# Tuning a minibinder against a Nostoc DUF4232 protein

The target is a DUF4232 domain-containing protein from an unclassified Nostoc; the sequence may be just one domain of it.

Target sequence: MTLNRFCHLTRASAICALLAITTLVTGGATTAQSSPRPSIISNLNHCKISQLSVRRVNSDAAMGHIGVSYAFTNISSSPCTLYSYPGFVPLDAKGQPLQGVKTTWEQRNYLHHAQRHQLTLAPGAQASFEVVYNHISSDGQSCSESAKVEITPPNTHDHFSLAEHLSPCREISVTPPCRGWHYSKLIRST

Starting binder, 84 residues: DLLEAAKATIAALLKELDEALEANEGDDDEEEEAVTVFQLQFAAFLQALKKQPGFDEKFKKELKAWVKKQPYDENLIEFMQNNV

This is the structural model for those sequences.
């Protein structure tokens, strides 16, 4: 499981970097006096469900746990923001929440740390979140398996429905979305 | 022609991103902002490019193929593909 070190950005560094931005006029035409950021960046609405799609992008298993990553993509032509946790509910074949399973929302857990922060999603951009669950009961018994999941984007009340077969025993923990990649270390990783 | 001009513009945006990432190496908030600025600029350029009469299915296919070969990680490539 590749841990999400690149999902914990600090805001303190942003302040120092903003001071440096006023001296970065080496972009081609120099200038255009593009110093102020466009106001559309600073006053963006939260993403509506109609602006998003969601898909499973990865899954891993480690130490009796399964982690599944999902990505939201902004499929609209307008930028929008995501902040805080998505909703995530595993359902049985009758469309009922799995019995005895509780969703929890983690800023950090044993394997990784994901702080809540606001993400700006440009058109075509993605943000991913991870769900983690234990799939082996303490009794050694198999745990009920979902037939689908409902995923509610942050700050919305509507959901996506995906066919997903997850087997959480007692709880499933959910992280906030993050951009999920870190360019300073890898221009082309492998 | 329009395809070569589009490639040149995209290459220039990528060069600006590379320079911003190098200048801010180790500063996660500034790296995040640099990526956000690039993505907004790229998306806006592609929205304008799609309004050109030369942007047909052949152009789109050729531009997607060129983008796929650029030496960047798969998340950046996927982002650019999503806009083409």
């Amino acid at each position: 499981m590749t841990l999400n070190r690149f999902c914990h950005l600090t805001r303190a560094s942003a302040i120092c970097a903003l001071l440096a931005i006023t001296t970065l006029v080496t972009g081609g035409a120099t200038t255009a006096q593009s110093s102020p950021r466009p106001s559309i960046i600073s006053n963006l609405n939260h993403c509506k469900i109609s602006q998003l799609s969601v898909r499973r992008v990865n899954s891993d298993a480690a130490m009796g746990h399964i982690g599944v990553s999902y990505a939201f993509t902004n499929i609209s032509s307008s930028p929008c923001t995501l902040y805080s946790y998505p909703g995530f509910v595993p359902l049985d074949a009758k469309g009922q929440p799995l019995q005895g399973v509780k969703t929890t929302w983690e800023q950090r857990n044993y394997l990784h740390h994901a702080q809540r922060h606001q993400l700006t999603l440009a058109p075509g951009a993605q943000a991913s979140f991870e769900v983690v669950y234990n799939h082996i009961s303490s009794d050694g018994q198999s745990c009920s398996e979902s037939a689908k999941v409902e995923i509610t984007p942050p700050n919305t009340h509507d959901h996506f429905s995906l066919a997903e077969h997850l087997s959480p025993c007692r709880e499933i923990s959910v992280t906030p979305p993050c951009r999920g990649w870190h360019y300073s270390k890898l221009i082309r990783s492998t | 022609d329009l395809l070569e001009a589009a490639k040149a513009t995209i290459a220039a945006l990528l060069k600006e991103l590379d320079e911003a990432l190098e200048a801010n190496e180790g500063d996660d908030d500034e790296e995040e902002e640099a990526v956000t600025v690039f993505q907004l600029q790229f998306a806006a350029f592609l929205q304008a490019l799609k309004k050109q009469p030369g942007f047909d299915e052949k152009f789109k296919k050729e531009l997607k193929a060129w983008v796929k070969k650029q030496p960047y990680d798969e998340n950046l490539i996927e982002f650019m593909q999503n806009n083409v």

The site spans loops, strands and helices of the target, including Arg55, the stretch from Thr120 to Gln126 and the segment from Arg179 to Arg188. All structures and outcomes here are computed, not measured, with binding predicted from a model's scoring of the interface.

Every mutation is in the binder. Each mutant is made from, and compared with, the best design so far, called the parent.

## 1. Gln70 and Tyr72

What happens with glutamate in place of both Gln70 and Tyr72?

Prediction: Computed binding goes down sharply. Both loop residues originally hydrogen-bond through their backbones to target Arg188. In the shifted pose, Glu70 only grazes target Leu186, while Glu72 pairs backbones with it. The acidic side chains may reposition the loop.

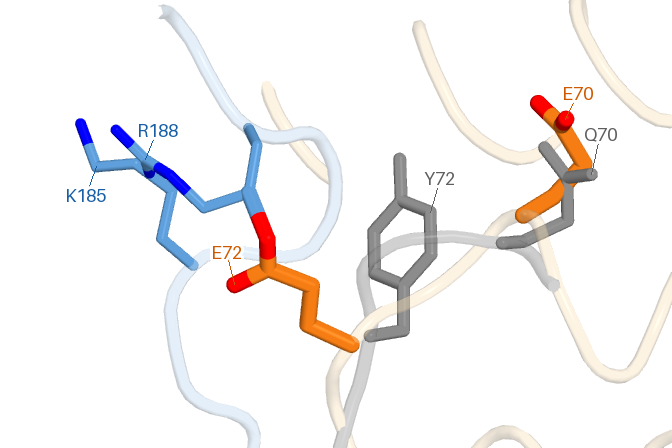
Glutamates (orange) in place of Gln70 and Tyr72 (gray, old binder overlaid), with target Lys185 and Arg188 (blue). Here and below, any dashes link polar atoms that lie close in one sampled model; the text follows the consensus of the predictions, so the two can differ.

## 2. Glu31 and Asn75

What about threonine in place of Glu31 and leucine in place of Asn75?

Prediction: The modelled interface deteriorates greatly. Position 31 in helix 2 stays peripheral, but position 75 in helix 4 moves from target Trp181 to Tyr183. Binder Leu21, Val35 and Gln70 lose contacts, suggesting a disturbance across the interface.

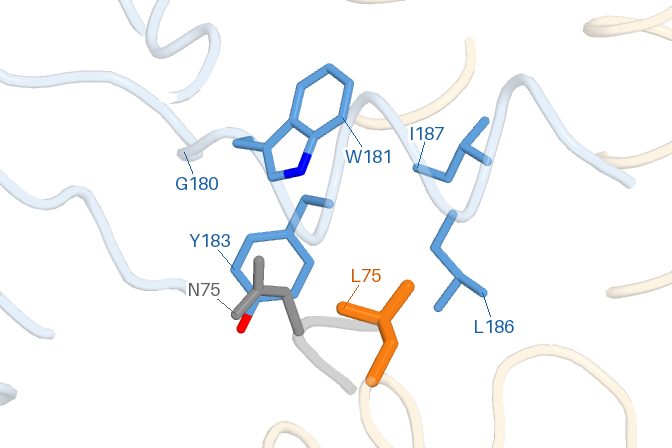
Leucine in place of Asn75, with target Trp181, Tyr183 and Leu186.

## 3. Gln47 and Glu78

How do phenylalanine in place of Gln47 and histidine in place of Glu78 fare?

Prediction: The mutant is inferior by the score. Helix 2 loses Gln47's hydrogen bond to the backbone of target Ser77, and helix 4 loses Glu78's salt bridge to target Arg55. Either could matter: phenylalanine has no polar group, and histidine no negative charge.

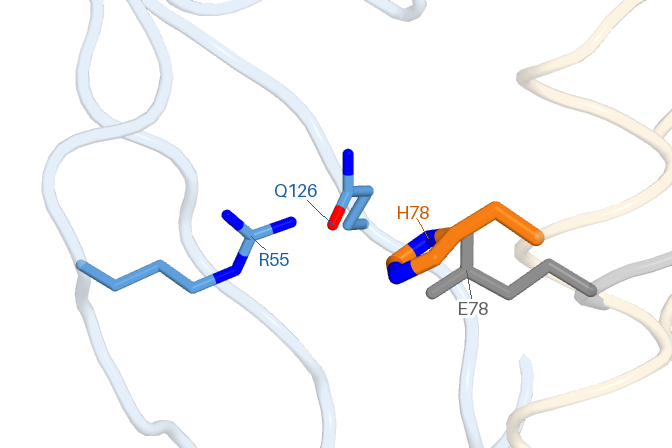
Histidine in place of Glu78, with target Arg55 and Gln126.

## 4. Val35 and Leu40

What follows from isoleucine in place of Val35 and phenylalanine in place of Leu40?

Prediction: The predicted effect is strongly negative. Both helix 2 positions keep their partners, and Phe40 adds target Leu18 and Thr120. However, the binder shifts and its Thr36 leaves target Thr120, so the added bulk may seat the helix poorly.

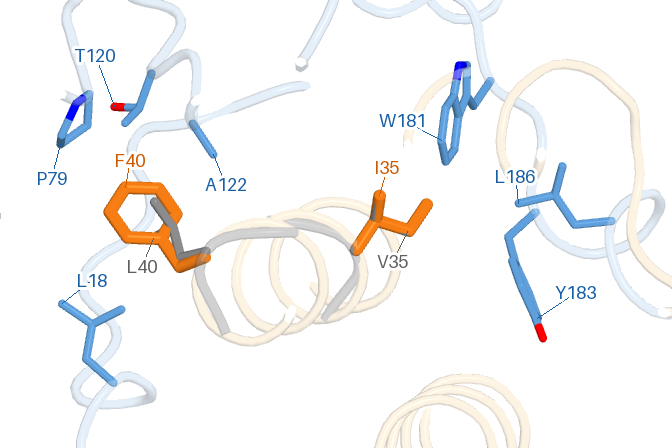
Isoleucine and phenylalanine in place of Val35 and Leu40, with target Pro79, Thr120, Trp181 and Tyr183.

## 5. Gln39 and Leu76

What comes of glutamate in place of Gln39 and valine in place of Leu76?

Prediction: Computed binding goes up, and this mutant becomes the parent. In helix 2, position 39 turns its hydrogen bond with target Arg179 into a salt bridge, while binder Glu32 and Thr36 lose their bonds to that arginine. In helix 4, position 76 moves from target Trp181 to Tyr183. The new charge pair plausibly helps, though neither mutation is tested alone.

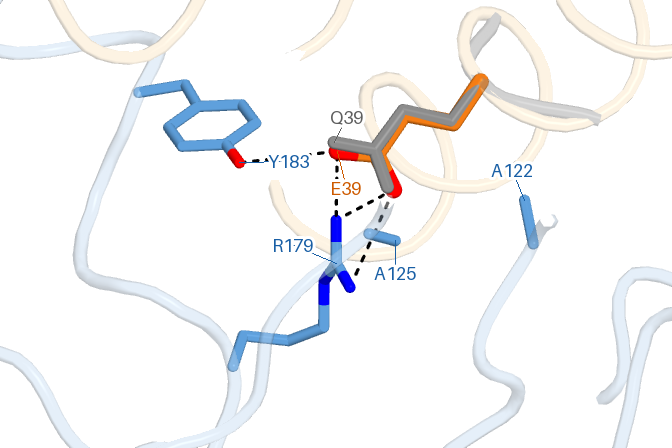
Glutamate in place of Gln39, with target Ala122, Ala125, Arg179 and Tyr183.

## 6. Ala43 and Lys51

What if helix 2 carries glutamate in place of Ala43 and methionine in place of Lys51?

Prediction: This mutant is far inferior by the score, and its placement is uncertain. In the parent, Ala43 rests against target Pro123, while Lys51 has no stable partner. Glutamate may be too large or too polar for that spot.

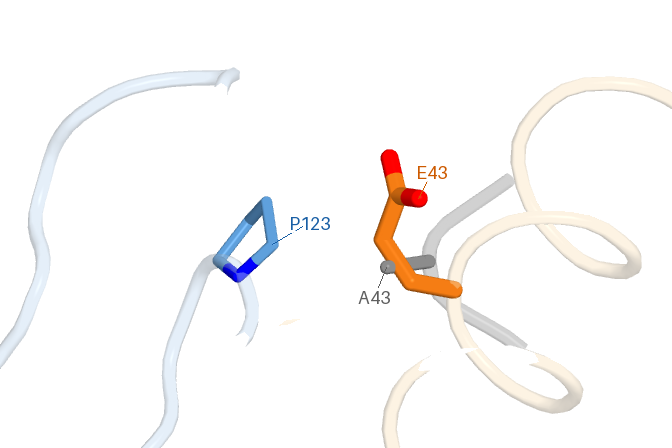
Glutamate in place of Ala43, with target Pro123.

## 7. Leu21 and Asn82

How about isoleucine in place of Leu21 and methionine in place of Asn82?

Prediction: Computed binding is about level, so the parent stays. Position 21 in helix 1 trades target Ser184 and Ile187 for Tyr183. In helix 4, Met82 lacks asparagine's hydrogen bond to the backbone of target Gly124, a loss that seems minor or compensated.

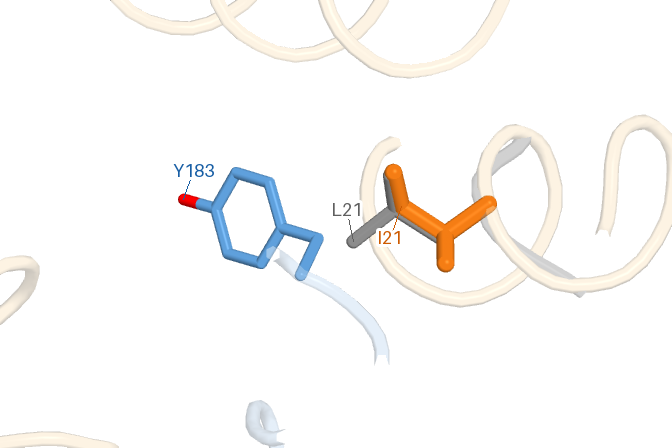
Isoleucine in place of Leu21, with target Tyr183.

## 8. Tyr72 and Glu78

What do asparagine in place of Tyr72 and aspartate in place of Glu78 do?

Prediction: The modelled interface deteriorates badly. Loop position 72 loses target Ile187 and Arg188, and position 78 loses its salt bridge to target Arg55. Asparagine offers little packing surface, and aspartate, despite its charge, may be too short.

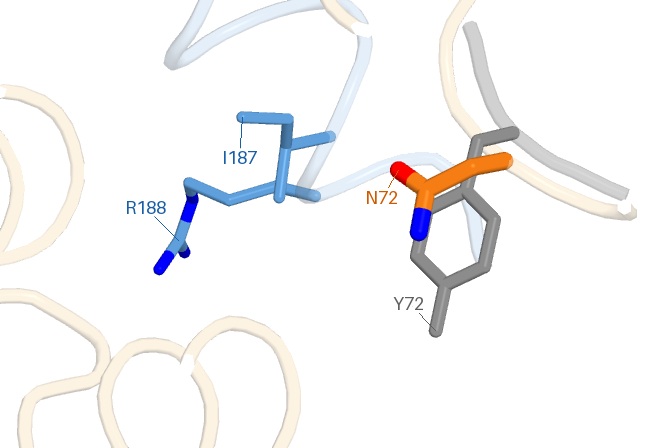
Asparagine in place of Tyr72, with target Ile187 and Arg188.

## 9. Glu39 and Ala43

What results from glycine in place of Glu39 and leucine in place of Ala43?

Prediction: Computed binding goes down steeply, and no reliable pose emerges. Glycine removes the side chain that pairs with target Arg179 and may loosen helix 2, while leucine may crowd target Pro123.

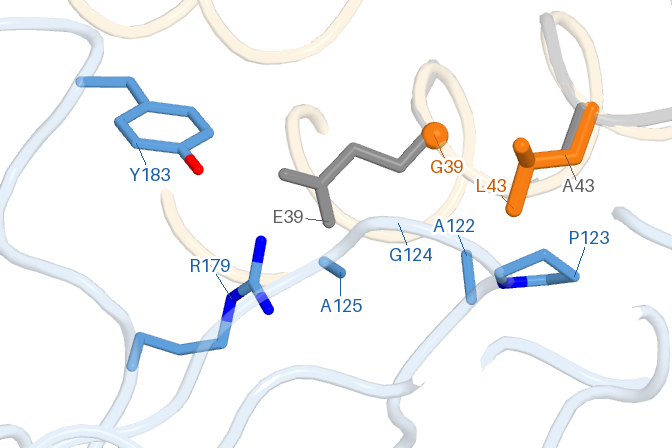
Glycine and leucine in place of Glu39 and Ala43, overlaid on the parent's pose, with target Pro123 and Arg179.

## 10. Asp28 and Asp29

What happens with tyrosine in place of Asp28 and histidine in place of Asp29?

Prediction: The predicted effect is roughly neutral, and the parent is kept. Early in helix 2, Tyr28 retains target His8 but loses His182. His29 stays on target Thr10 and adds hydrogen bonds to the backbone of Arg11 and Ala12, with no evident net benefit.

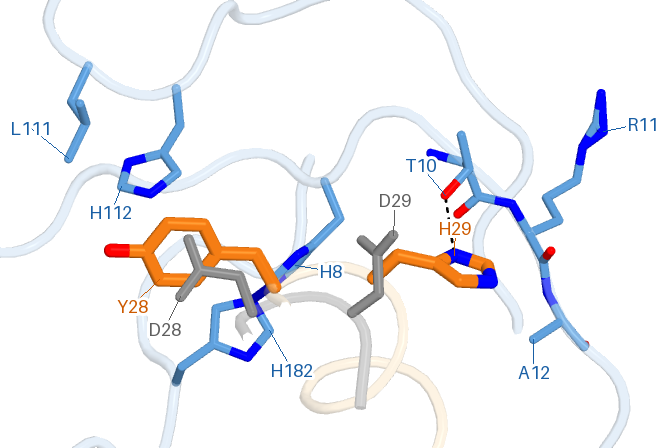
Tyrosine and histidine in place of Asp28 and Asp29, with target His8, Thr10, Arg11 and Ala12.

## 11. Leu40 and Asn75

How do methionine in place of Leu40 and isoleucine in place of Asn75 fare?

Prediction: The modelled interface deteriorates. Met40 keeps target Pro79 and Ala122, and Ile75 settles against target Trp181 and His182, whereas Asn75 made only glancing contact. Binder Val76, Asn82 and Asn83 lose or change contacts, so the cost may lie in a displaced helix 4.

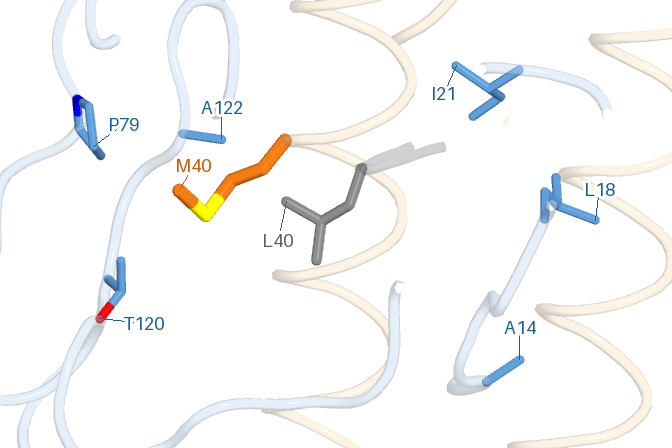
Methionine in place of Leu40, with target Pro79, Thr120 and Ala122.

## 12. Asp18 and Glu30

What about glutamate in place of Asp18 and arginine in place of Glu30?

Prediction: The predicted effect is positive, making this the new parent. In helix 1, Asp18 only brushed target Ile187, whereas the longer Glu18 lies against target Leu186. As the pose shifts, binder Val76 also meets that leucine, and Val35 regains target Trp181. Position 30 has no lasting contact before or after, but its charge reversal could still contribute.

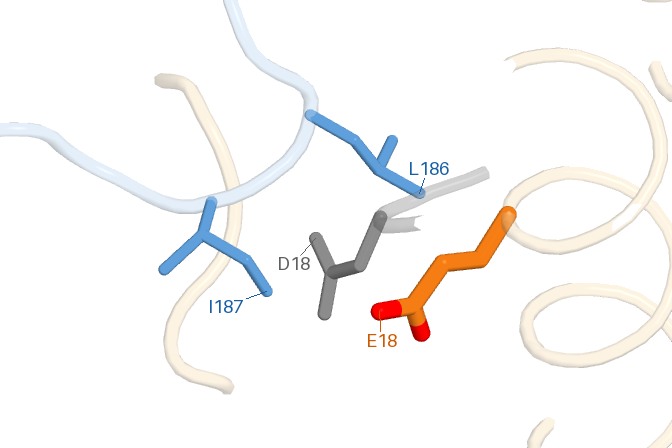
Glutamate in place of Asp18, with target Leu186 and Ile187.

## 13. Glu33 and Ala44

What follows from alanine in place of Glu33 and proline in place of Ala44?

Prediction: Computed binding goes down. Neither position holds the target before or after, so their contacts do not explain this. Proline, lacking a backbone amide hydrogen, may distort helix 2.

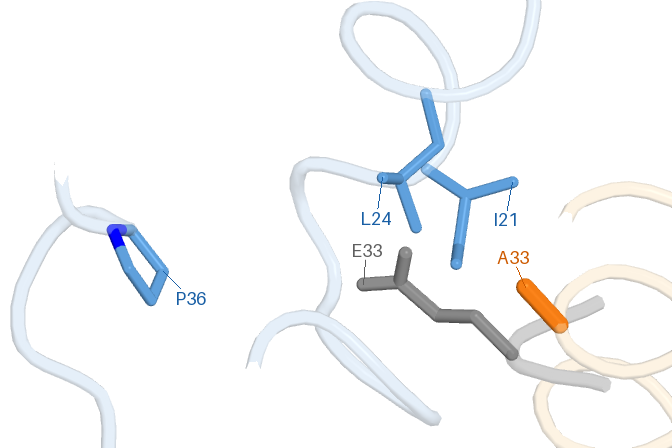
Alanine in place of Glu33, with target Ile21, Leu24 and Pro36.

## 14. Asn75 and Asn83

What if helix 4 carries glutamate in place of Asn75 and phenylalanine in place of Asn83?

Prediction: By the score, the mutant is markedly inferior. Glu75 adds a hydrogen bond to the backbone of target Trp181, but Phe83 trades one to target Pro123 for packing. Binder Glu78 also loses target Arg55 and Gln126. These polar losses may outweigh new packing elsewhere.

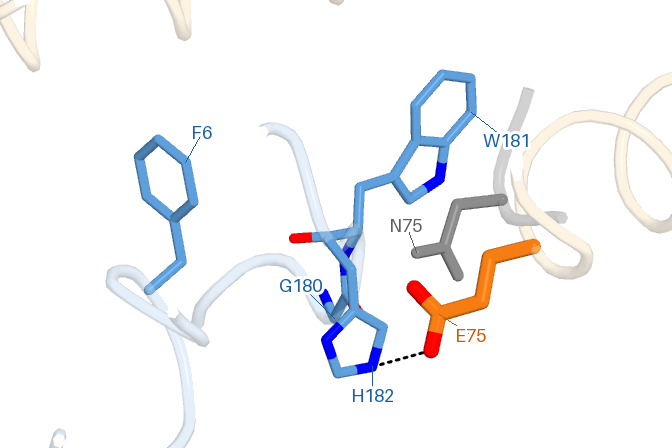
Glutamate in place of Asn75, with target Gly180, Trp181 and His182.

## 15. Val37 and Glu39

What comes of serine in place of Val37 and tyrosine in place of Glu39?

Prediction: The predicted effect is large and negative. Ser37 gives up valine's packing against target Pro36. Tyr39 merely skims target Arg179 and Trp181, where glutamate made a salt bridge and a hydrogen bond. Both losses probably loosen the hold of helix 2.

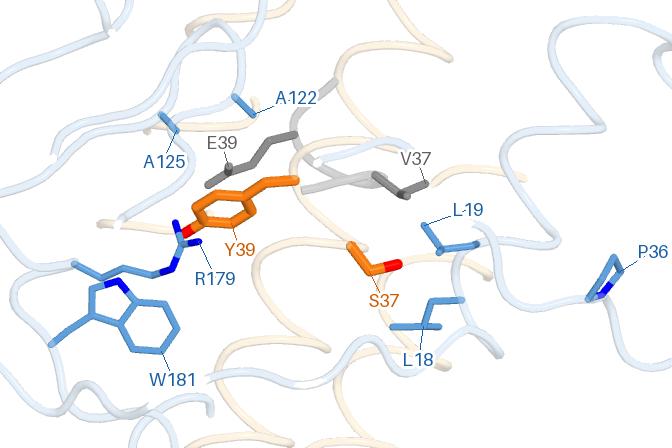
Serine and tyrosine in place of Val37 and Glu39, with target Pro36, Arg179 and Trp181.

## 16. Gln47 and Tyr72

What does arginine in place of both Gln47 and Tyr72 do?

Prediction: The modelled interface deteriorates. Arg47 preserves the hydrogen bond to target Ser77, but Arg72 loses tyrosine's packing on target Leu186 and Ile187 and its backbone bond to Arg188. Binder Leu17, Glu18 and Gln70 lose contacts too, suggesting that the ring helps organize this corner.

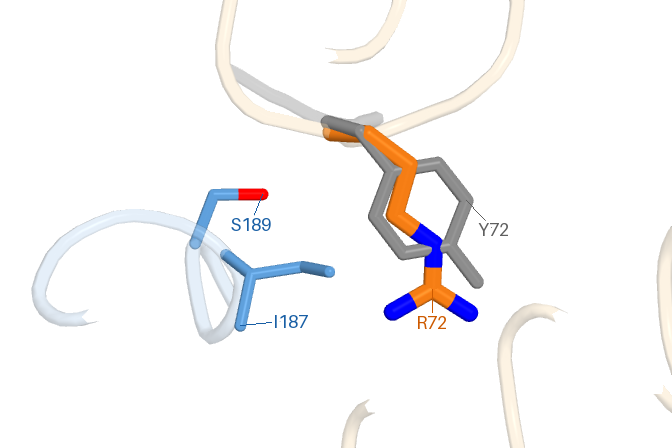
Arginine in place of Tyr72, with target Ile187 and Ser189.

## What does this target want from a binder?

The best design is mutant 12, superior to the start by the score and with a confidently predicted interface. It carries glutamate in place of Asp18 and Gln39, arginine in place of Glu30, and valine in place of Leu76.

Final binder: DLLEAAKATIAALLKELEEALEANEGDDDREEEAVTVFELQFAAFLQALKKQPGFDEKFKKELKAWVKKQPYDENVIEFMQNNV

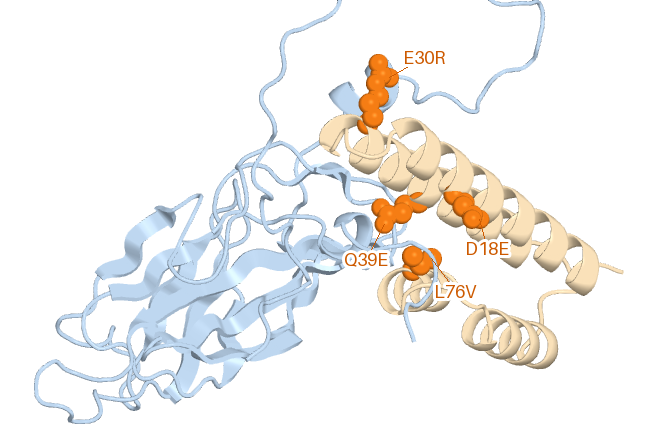
The final complex, with the target pale blue, the binder pale orange and side chains that differ from the start as orange spheres.

Because mutations come in pairs, preferences at single positions are inferences. The predictions favor glutamates at binder positions 39 and 78, reaching target Arg179 and Arg55. They also favor packing around target Leu186 from binder Leu17, Glu18, Leu21, Val76 and an aromatic Tyr72, whose loop hydrogen-bonds to target Arg188.

Along helix 2, they favor modest nonpolar side chains: Val35 on target Trp181, Val37 on target Pro36, Leu40 on target Pro79 and Ala122, and a small Ala43 on target Pro123. Hydrogen-bond donors at binder positions 47 and 83 suit the target's backbone.

The predictions argue against extra bulk at binder positions 40 and 43, proline within helix 2, replacing Tyr72 or Asn75, and giving up either salt bridge, even where new contacts appear in exchange.